How can a binder grip a surface where negative charges sit beside nonpolar side chains? The target, a halobacterial ferredoxin subunit of a nitrite reductase or ring-hydroxylating dioxygenase, presents strands bearing valine and isoleucine, bordered by carboxylates that are costly to strip of water.

Target: MSEKQKHFVTTADELDDGEHVIVDIKEREIAVFNLDGDYYGLLNYCTHQGGPACEGRLTGELTEDEDGELSYERDGEFVCCPWHGWEFDIKSGHNLARSNEYRVPTYEVVEEGGDLYVTL

Starting nanobody: QLQLVESGGGLVQAGGSLRLSCTASGFEMLMGWFRQGPGKEREFVASILRRSGTTNYADSVKGRFTISRDNAKNTLYLQMNSLKSEDTAVYYCAAGNYRNVDPSTLLNKMAYWGKGTRVTVSS

Predicted complex (target, then binder):
Amino acid sequence: MSEKQKHFVTTADELDDGEHVIVDIKEREIAVFNLDGDYYGLLNYCTHQGGPACEGRLTGELTEDEDGELSYERDGEFVCCPWHGWEFDIKSGHNLARSNEYRVPTYEVVEEGGDLYVTL
Amino acid sequence: QLQLVESGGGLVQAGGSLRLSCTASGFEMLMGWFRQGPGKEREFVASILRRSGTTNYADSVKGRFTISRDNAKNTLYLQMNSLKSEDTAVYYCAAGNYRNVDPSTLLNKMAYWGKGTRVTVSS
């Protein structure tokens, strides 16, 4: 059982709310997102065909209430893979449409002394 | 969606100086200059981080070229001094959100590119 290590990403002041940065760590492309001052890490690898899962637009989701009324919620909390439009929940890695079937790996992001790190 | 337009290229004698400009509709985390000389592959020249202003340079231009920016004007600069004939190239402005990667990797990872400005250094 190997212990996780911290890997430097960038300084927190370089990564504004609603932005993400992609870094190479241990031969993985990991996207680090700032969502309202909380940080999330996702593998930049789409479960569909290996595309760059985290290089597309940030989006939300449509939901329908019991009366059939639609609302657009969680705007900016999903990232779209630009190859075929698959969307992944930034906080959990789960695919928006097929949450039970597809998930990209997630990574813990920590902030220490104004610097951001991914642990893996 | 991000638009980058280079200007300031031209003909200059060896040993001379030239300043390139890149007007941007906004800045990404990493802004940079690349170039492609006659018969050569496109190569990294210089980069600058949006907030800290931390710079990185190709070895071939260190001490001669300076990257800078004016955030109020959304303009990136490349000051080129002590120009040599091997600096003849089309120079491209580029933007991306990759960090801490090898300069050769950046060629494939920059999300936005300008159309380039030609610099010719005569002997």

All structures and outcomes here come from computation, not measurement. Numbering runs sequentially along each chain, without an antibody scheme. Every swap is in the binder, and each mutant is compared with the reference, the best design so far, initially the starting nanobody.

## Mutant 1

Q: Is S52F+Y98H deleterious to binding?

A: Yes, it is predicted to be deleterious. In the reference, S52 hydrogen-bonds to target E14, while Y98 rests against target I22 and hydrogen-bonds to E29, N44 and E55. The mutant cannot be placed reliably, and neither swap can be blamed alone.

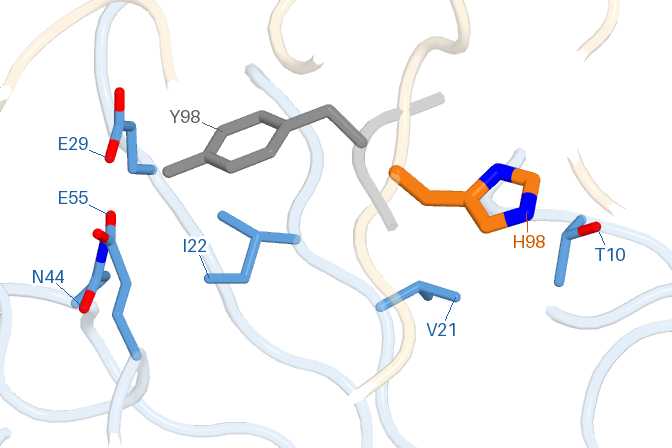
Y98H near target I22, E29, N44 and E55, with the old side chain gray, the new orange and target residues blue. Only one of the repeated predictions is pictured each time, with dashes for its possible hydrogen bonds; the discussion ignores those that don't recur across predictions.

## Mutant 2

Q: Is the interaction likely to be reinforced by M29A+R50Y?

A: No, it is predicted to be undermined. Binder M29 lies against target E14, L15 and V21, and binder R50 forms a salt bridge with target E19. Losing nonpolar bulk, positive charge or both may explain why no convincing complex emerges.

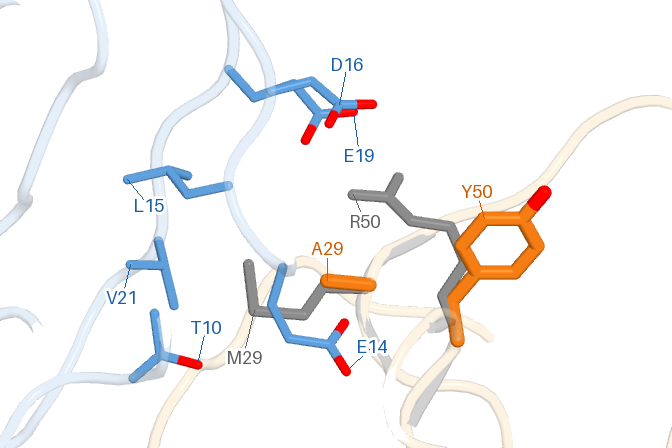
M29A+R50Y, overlaid on the reference pose, near target E14, L15, E19 and V21.

## Mutant 3

Q: Should R50N go into the affinity-maturation round?

A: No; it seems to undermine predicted binding. Besides pairing with target E19, R50 hydrogen-bonds to the target's E14 backbone. The mutant's placement is uncertain, plausibly because short, neutral asparagine lacks arginine's reach and charge.

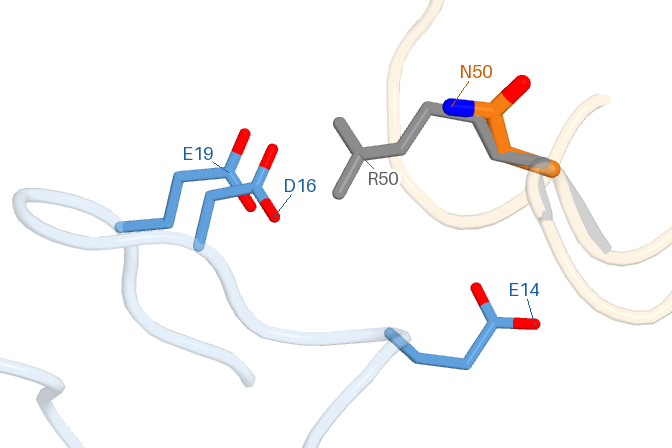
R50N, overlaid on the reference pose, near target E14, D16 and E19.

## Mutant 4

Q: Is R50Y alone an upgrade?

A: No, a predicted downgrade, with no dependable binding mode even with binder M29 intact. Tyrosine is large but cannot form the salt bridge to target E19, suggesting that size is no substitute for charge.

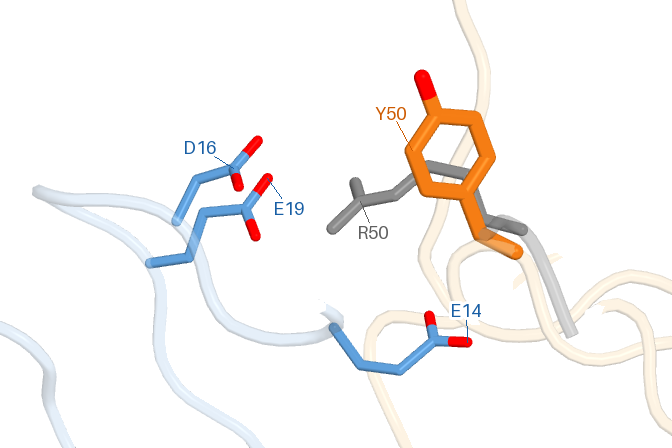
R50Y, overlaid on the reference pose, near target E14, D16 and E19.

## Mutant 5

Q: Does Y98A show enhanced affinity over the reference?

A: No, predicted affinity is diminished. Alanine removes both the ring covering target I22 and the hydrogen-bonding hydroxyl. Either loss could account for the unresolved pose.

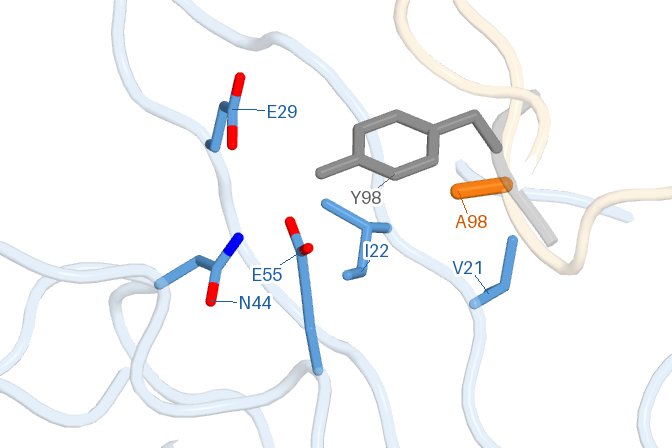
Y98A, overlaid on the reference pose, near target I22, E29, N44 and E55.

## Mutant 6

Q: Is V101N deleterious to binding?

A: No, it is predicted to be neutral. V101 only grazes target D24, and asparagine finds no lasting partner. Elsewhere, gains and losses appear to balance: for example, binder Y98 and N100 gain hydrogen bonds to target D24, while Y98 loses those to target N44 and E55. The swap is not kept.

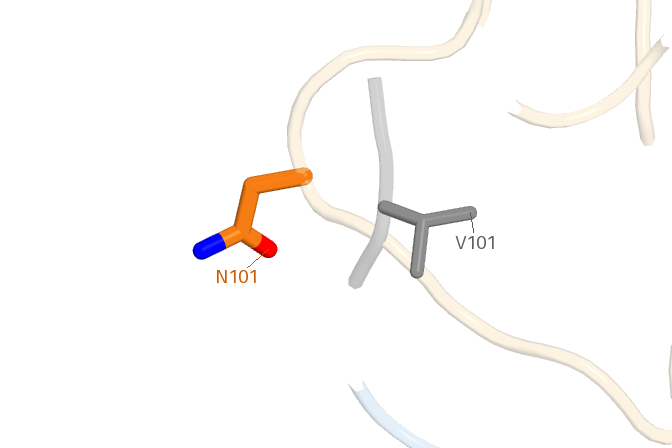
V101N, with the reference overlaid on the mutant's pose and no target residue close enough to draw.

## Mutant 7

Q: Is the interaction likely to be reinforced by L49N+S52K?

A: No, it is expected to weaken. L49 skims target E14, to which S52 hydrogen-bonds. Lysine might seem a natural partner for glutamate, yet this mutant has no trustworthy pose, and either swap could be responsible.

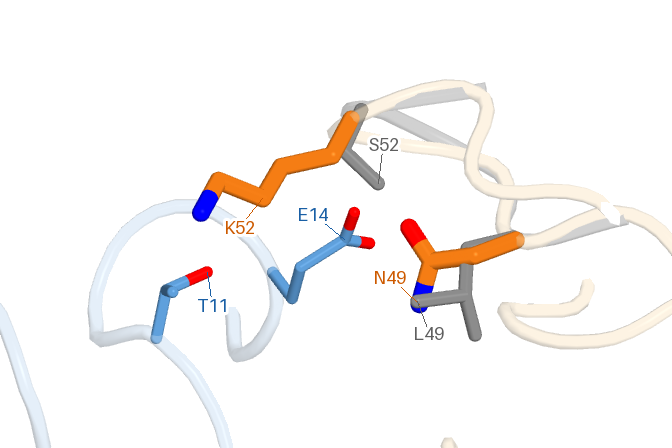
L49N+S52K, overlaid on the reference pose, near target T11 and E14.

## Mutant 8

Q: Should K109H go into the affinity-maturation round?

A: No; modelled binding suffers. K109 forms a salt bridge with target E29. Histidine is shorter and mostly uncharged at neutral pH, which may explain why the complex becomes uncertain.

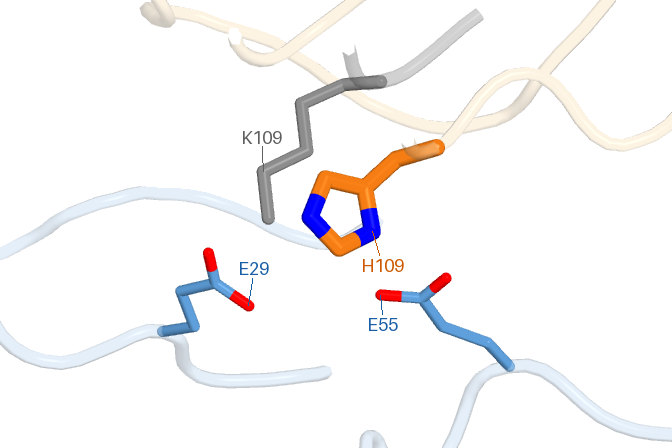
K109H near target E29 and E55.

## Mutant 9

Q: Is L49P an upgrade?

A: No, a computed downgrade, without a credible pose. L49's marginal contact with target E14 does not explain this. Proline may distort the backbone leading into binder R50, R51 and S52.

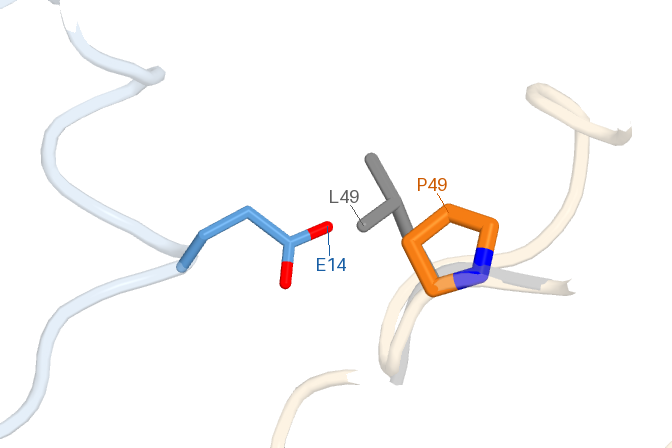
L49P, overlaid on the reference pose, near target E14.

## Mutant 10

Q: Does Y98L show enhanced affinity over the reference?

A: No, expected affinity is diminished, and the binder's placement is unclear. Leucine could in principle suit target I22, but it lacks tyrosine's flat ring and hydroxyl. Nonpolar character alone seems insufficient.

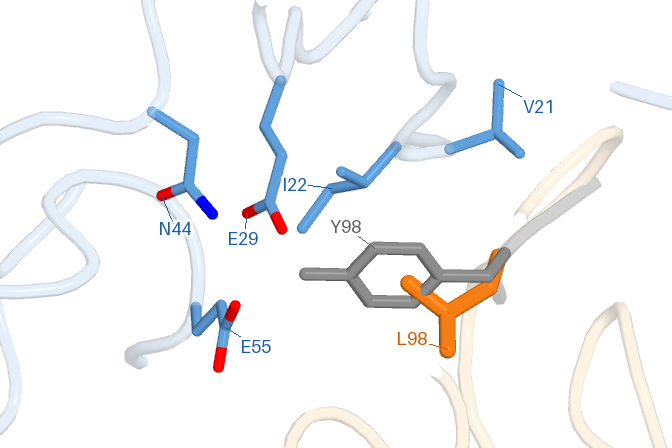
Y98L near target I22, E29, N44 and E55.

## Mutant 11

Q: Is N97L deleterious to binding?

A: Yes, deleterious in the prediction. N97 hydrogen-bonds to the target's H20 backbone and pairs backbone to backbone with target I22. Leucine's side chain cannot hydrogen-bond, which may unsettle this pairing; no reliable arrangement is found.

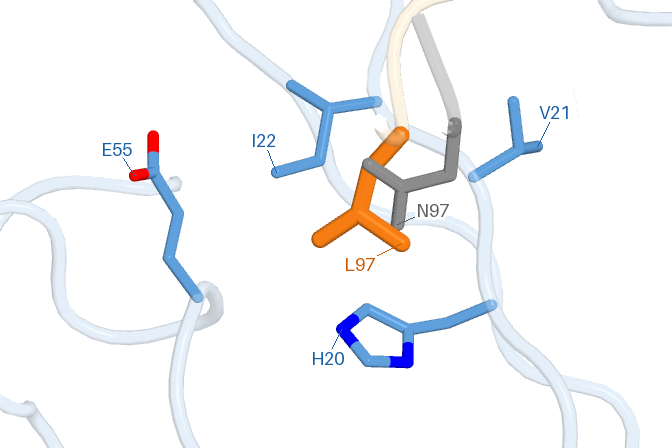
N97L near target H20, V21 and I22.

## Mutant 12

Q: Is the interaction likely to be reinforced by L49H+R51Q?

A: No, modelling suggests it is undermined. While L49 only brushes target E14, R51 leans against it, hydrogen-bonds to target D13 and E14, and forms a salt bridge with target D16. Glutamine forfeits the charge, but the doubtful pose could also stem from L49H.

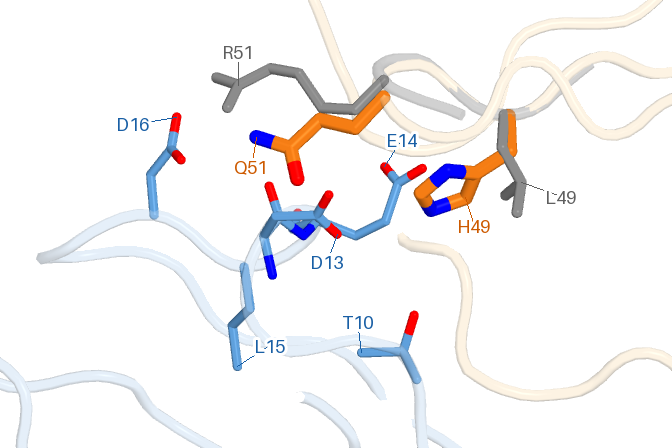
L49H+R51Q, overlaid on the reference pose, near target D13, E14 and D16.

## Mutant 13

Q: Should R51N+R99S go into the affinity-maturation round?

A: No; it is predicted to undermine binding. Asparagine cannot replace R51's salt bridge to target D16, and serine shortens the side chain with which R99 touches and hydrogen-bonds to target T10. The complex is poorly defined, and the swaps' effects cannot be separated.

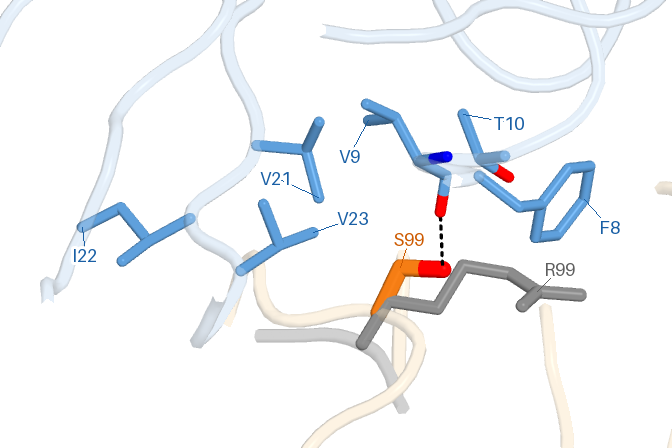
R99S near target T10, V21, I22 and V23.

## Mutant 14

Q: Is R99I an upgrade?

A: Yes, a large predicted upgrade. Isoleucine gives up the hydrogen bond to target T10 but still touches it, keeps the backbone pairing with target I22, and adds packing against V21 and V23. A compact, branched hydrocarbon probably suits these valines better than charged arginine does. Although binder M29 loses contact with target E14, this mutant becomes the reference.

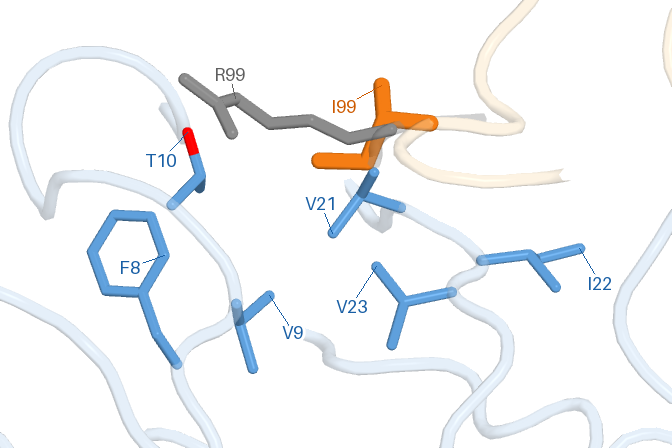
R99I near target T10, V21, I22 and V23.

## Mutant 15

Q: Does I99W show enhanced affinity over the reference?

A: No, predicted affinity is greatly diminished. Tryptophan retains the backbone pairing with target I22 and contact with V23, but no longer packs against T10 or V21. It gains a hydrogen bond to the target's V9 backbone, while binder N100 loses its own. The ring seems too bulky to settle where isoleucine fits, and I99 stays.

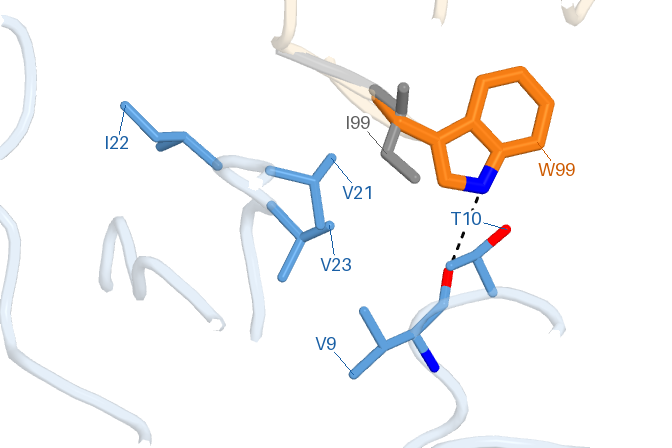
I99W near target V9, T10, V21 and V23.

## Mutant 16

Q: Is Y98M deleterious to binding?

A: Yes, it is computed to be deleterious. In the current reference, Y98 lies against target I22 and E55 and hydrogen-bonds to N44 and E55. Methionine keeps only the I22 contact. Binder K109 gains a salt bridge to target E29, apparently too little compensation for the missing ring and hydroxyl.

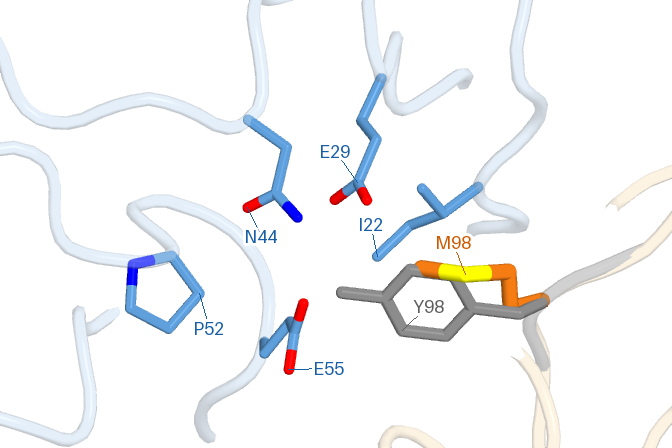
Y98M near target I22, E29, N44 and E55.

## Mutant 17

Q: Is the interaction likely to be reinforced by Y98W+N100H?

A: Yes, it is predicted to be reinforced. W98 gives up tyrosine's hydrogen bonds to target N44 and E55 but spreads across E29 as well as I22 and E55. H100 preserves the hydrogen bond to the target's V9 backbone and adds packing against V9 and V23. Binder M29 and R50 also gain contacts with target E14. Broader packing plausibly explains the gain, though neither swap can be credited alone. Both are kept.

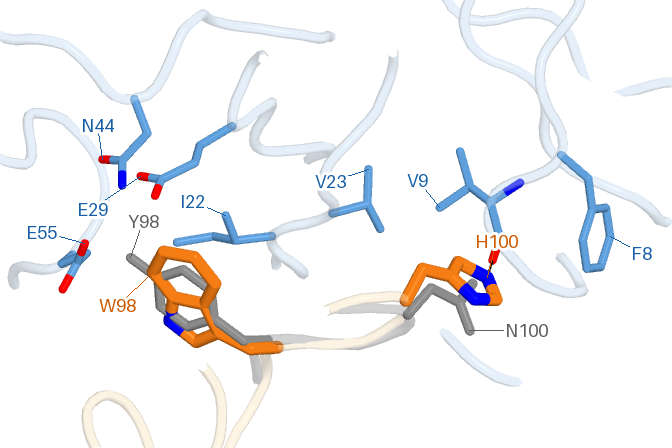
Y98W+N100H near target V9, I22, V23, E29 and E55.

## What the target wants

The best design carries Y98W+R99I+N100H and ranks far above the start, with a confidently predicted interface.

Its sequence: QLQLVESGGGLVQAGGSLRLSCTASGFEMLMGWFRQGPGKEREFVASILRRSGTTNYADSVKGRFTISRDNAKNTLYLQMNSLKSEDTAVYYCAAGNWIHVDPSTLLNKMAYWGKGTRVTVSS

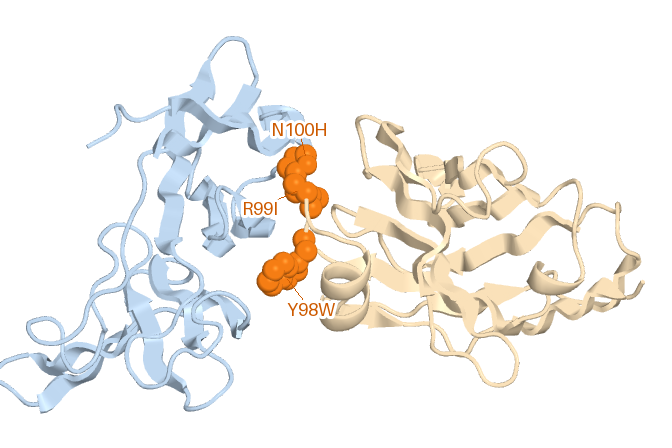
The whole final complex, with the target pale blue, the binder pale orange and side chains that differ from the start as orange spheres.

Along the target's strands, the predictions favor backbone pairing of binder positions 97 and 99 with target I22. Position 97 prefers asparagine to leucine, and 99 prefers compact, nonpolar isoleucine, which finally rests on target V9, V21 and V23. Position 98 appears to need a large aromatic ring: tyrosine, or tryptophan as tested alongside H100.

Around the acidic border, the predictions favor long, positive side chains: binder R50 for target E19, K109 for target E29 or, in the final design, E55, and probably R51 for target D16. Binder M29 supplies nonpolar packing and S52 hydrogen bonding, although, like R51, neither is tested alone. Position 101 tolerates asparagine without benefit.

The predictions argue against removing the charge at 50 or 109, placing proline at 49, using smaller or nonaromatic side chains at 98, or crowding 99 with tryptophan. They favor positive charge where it meets a carboxylate, and well-fitted nonpolar surface over the valines.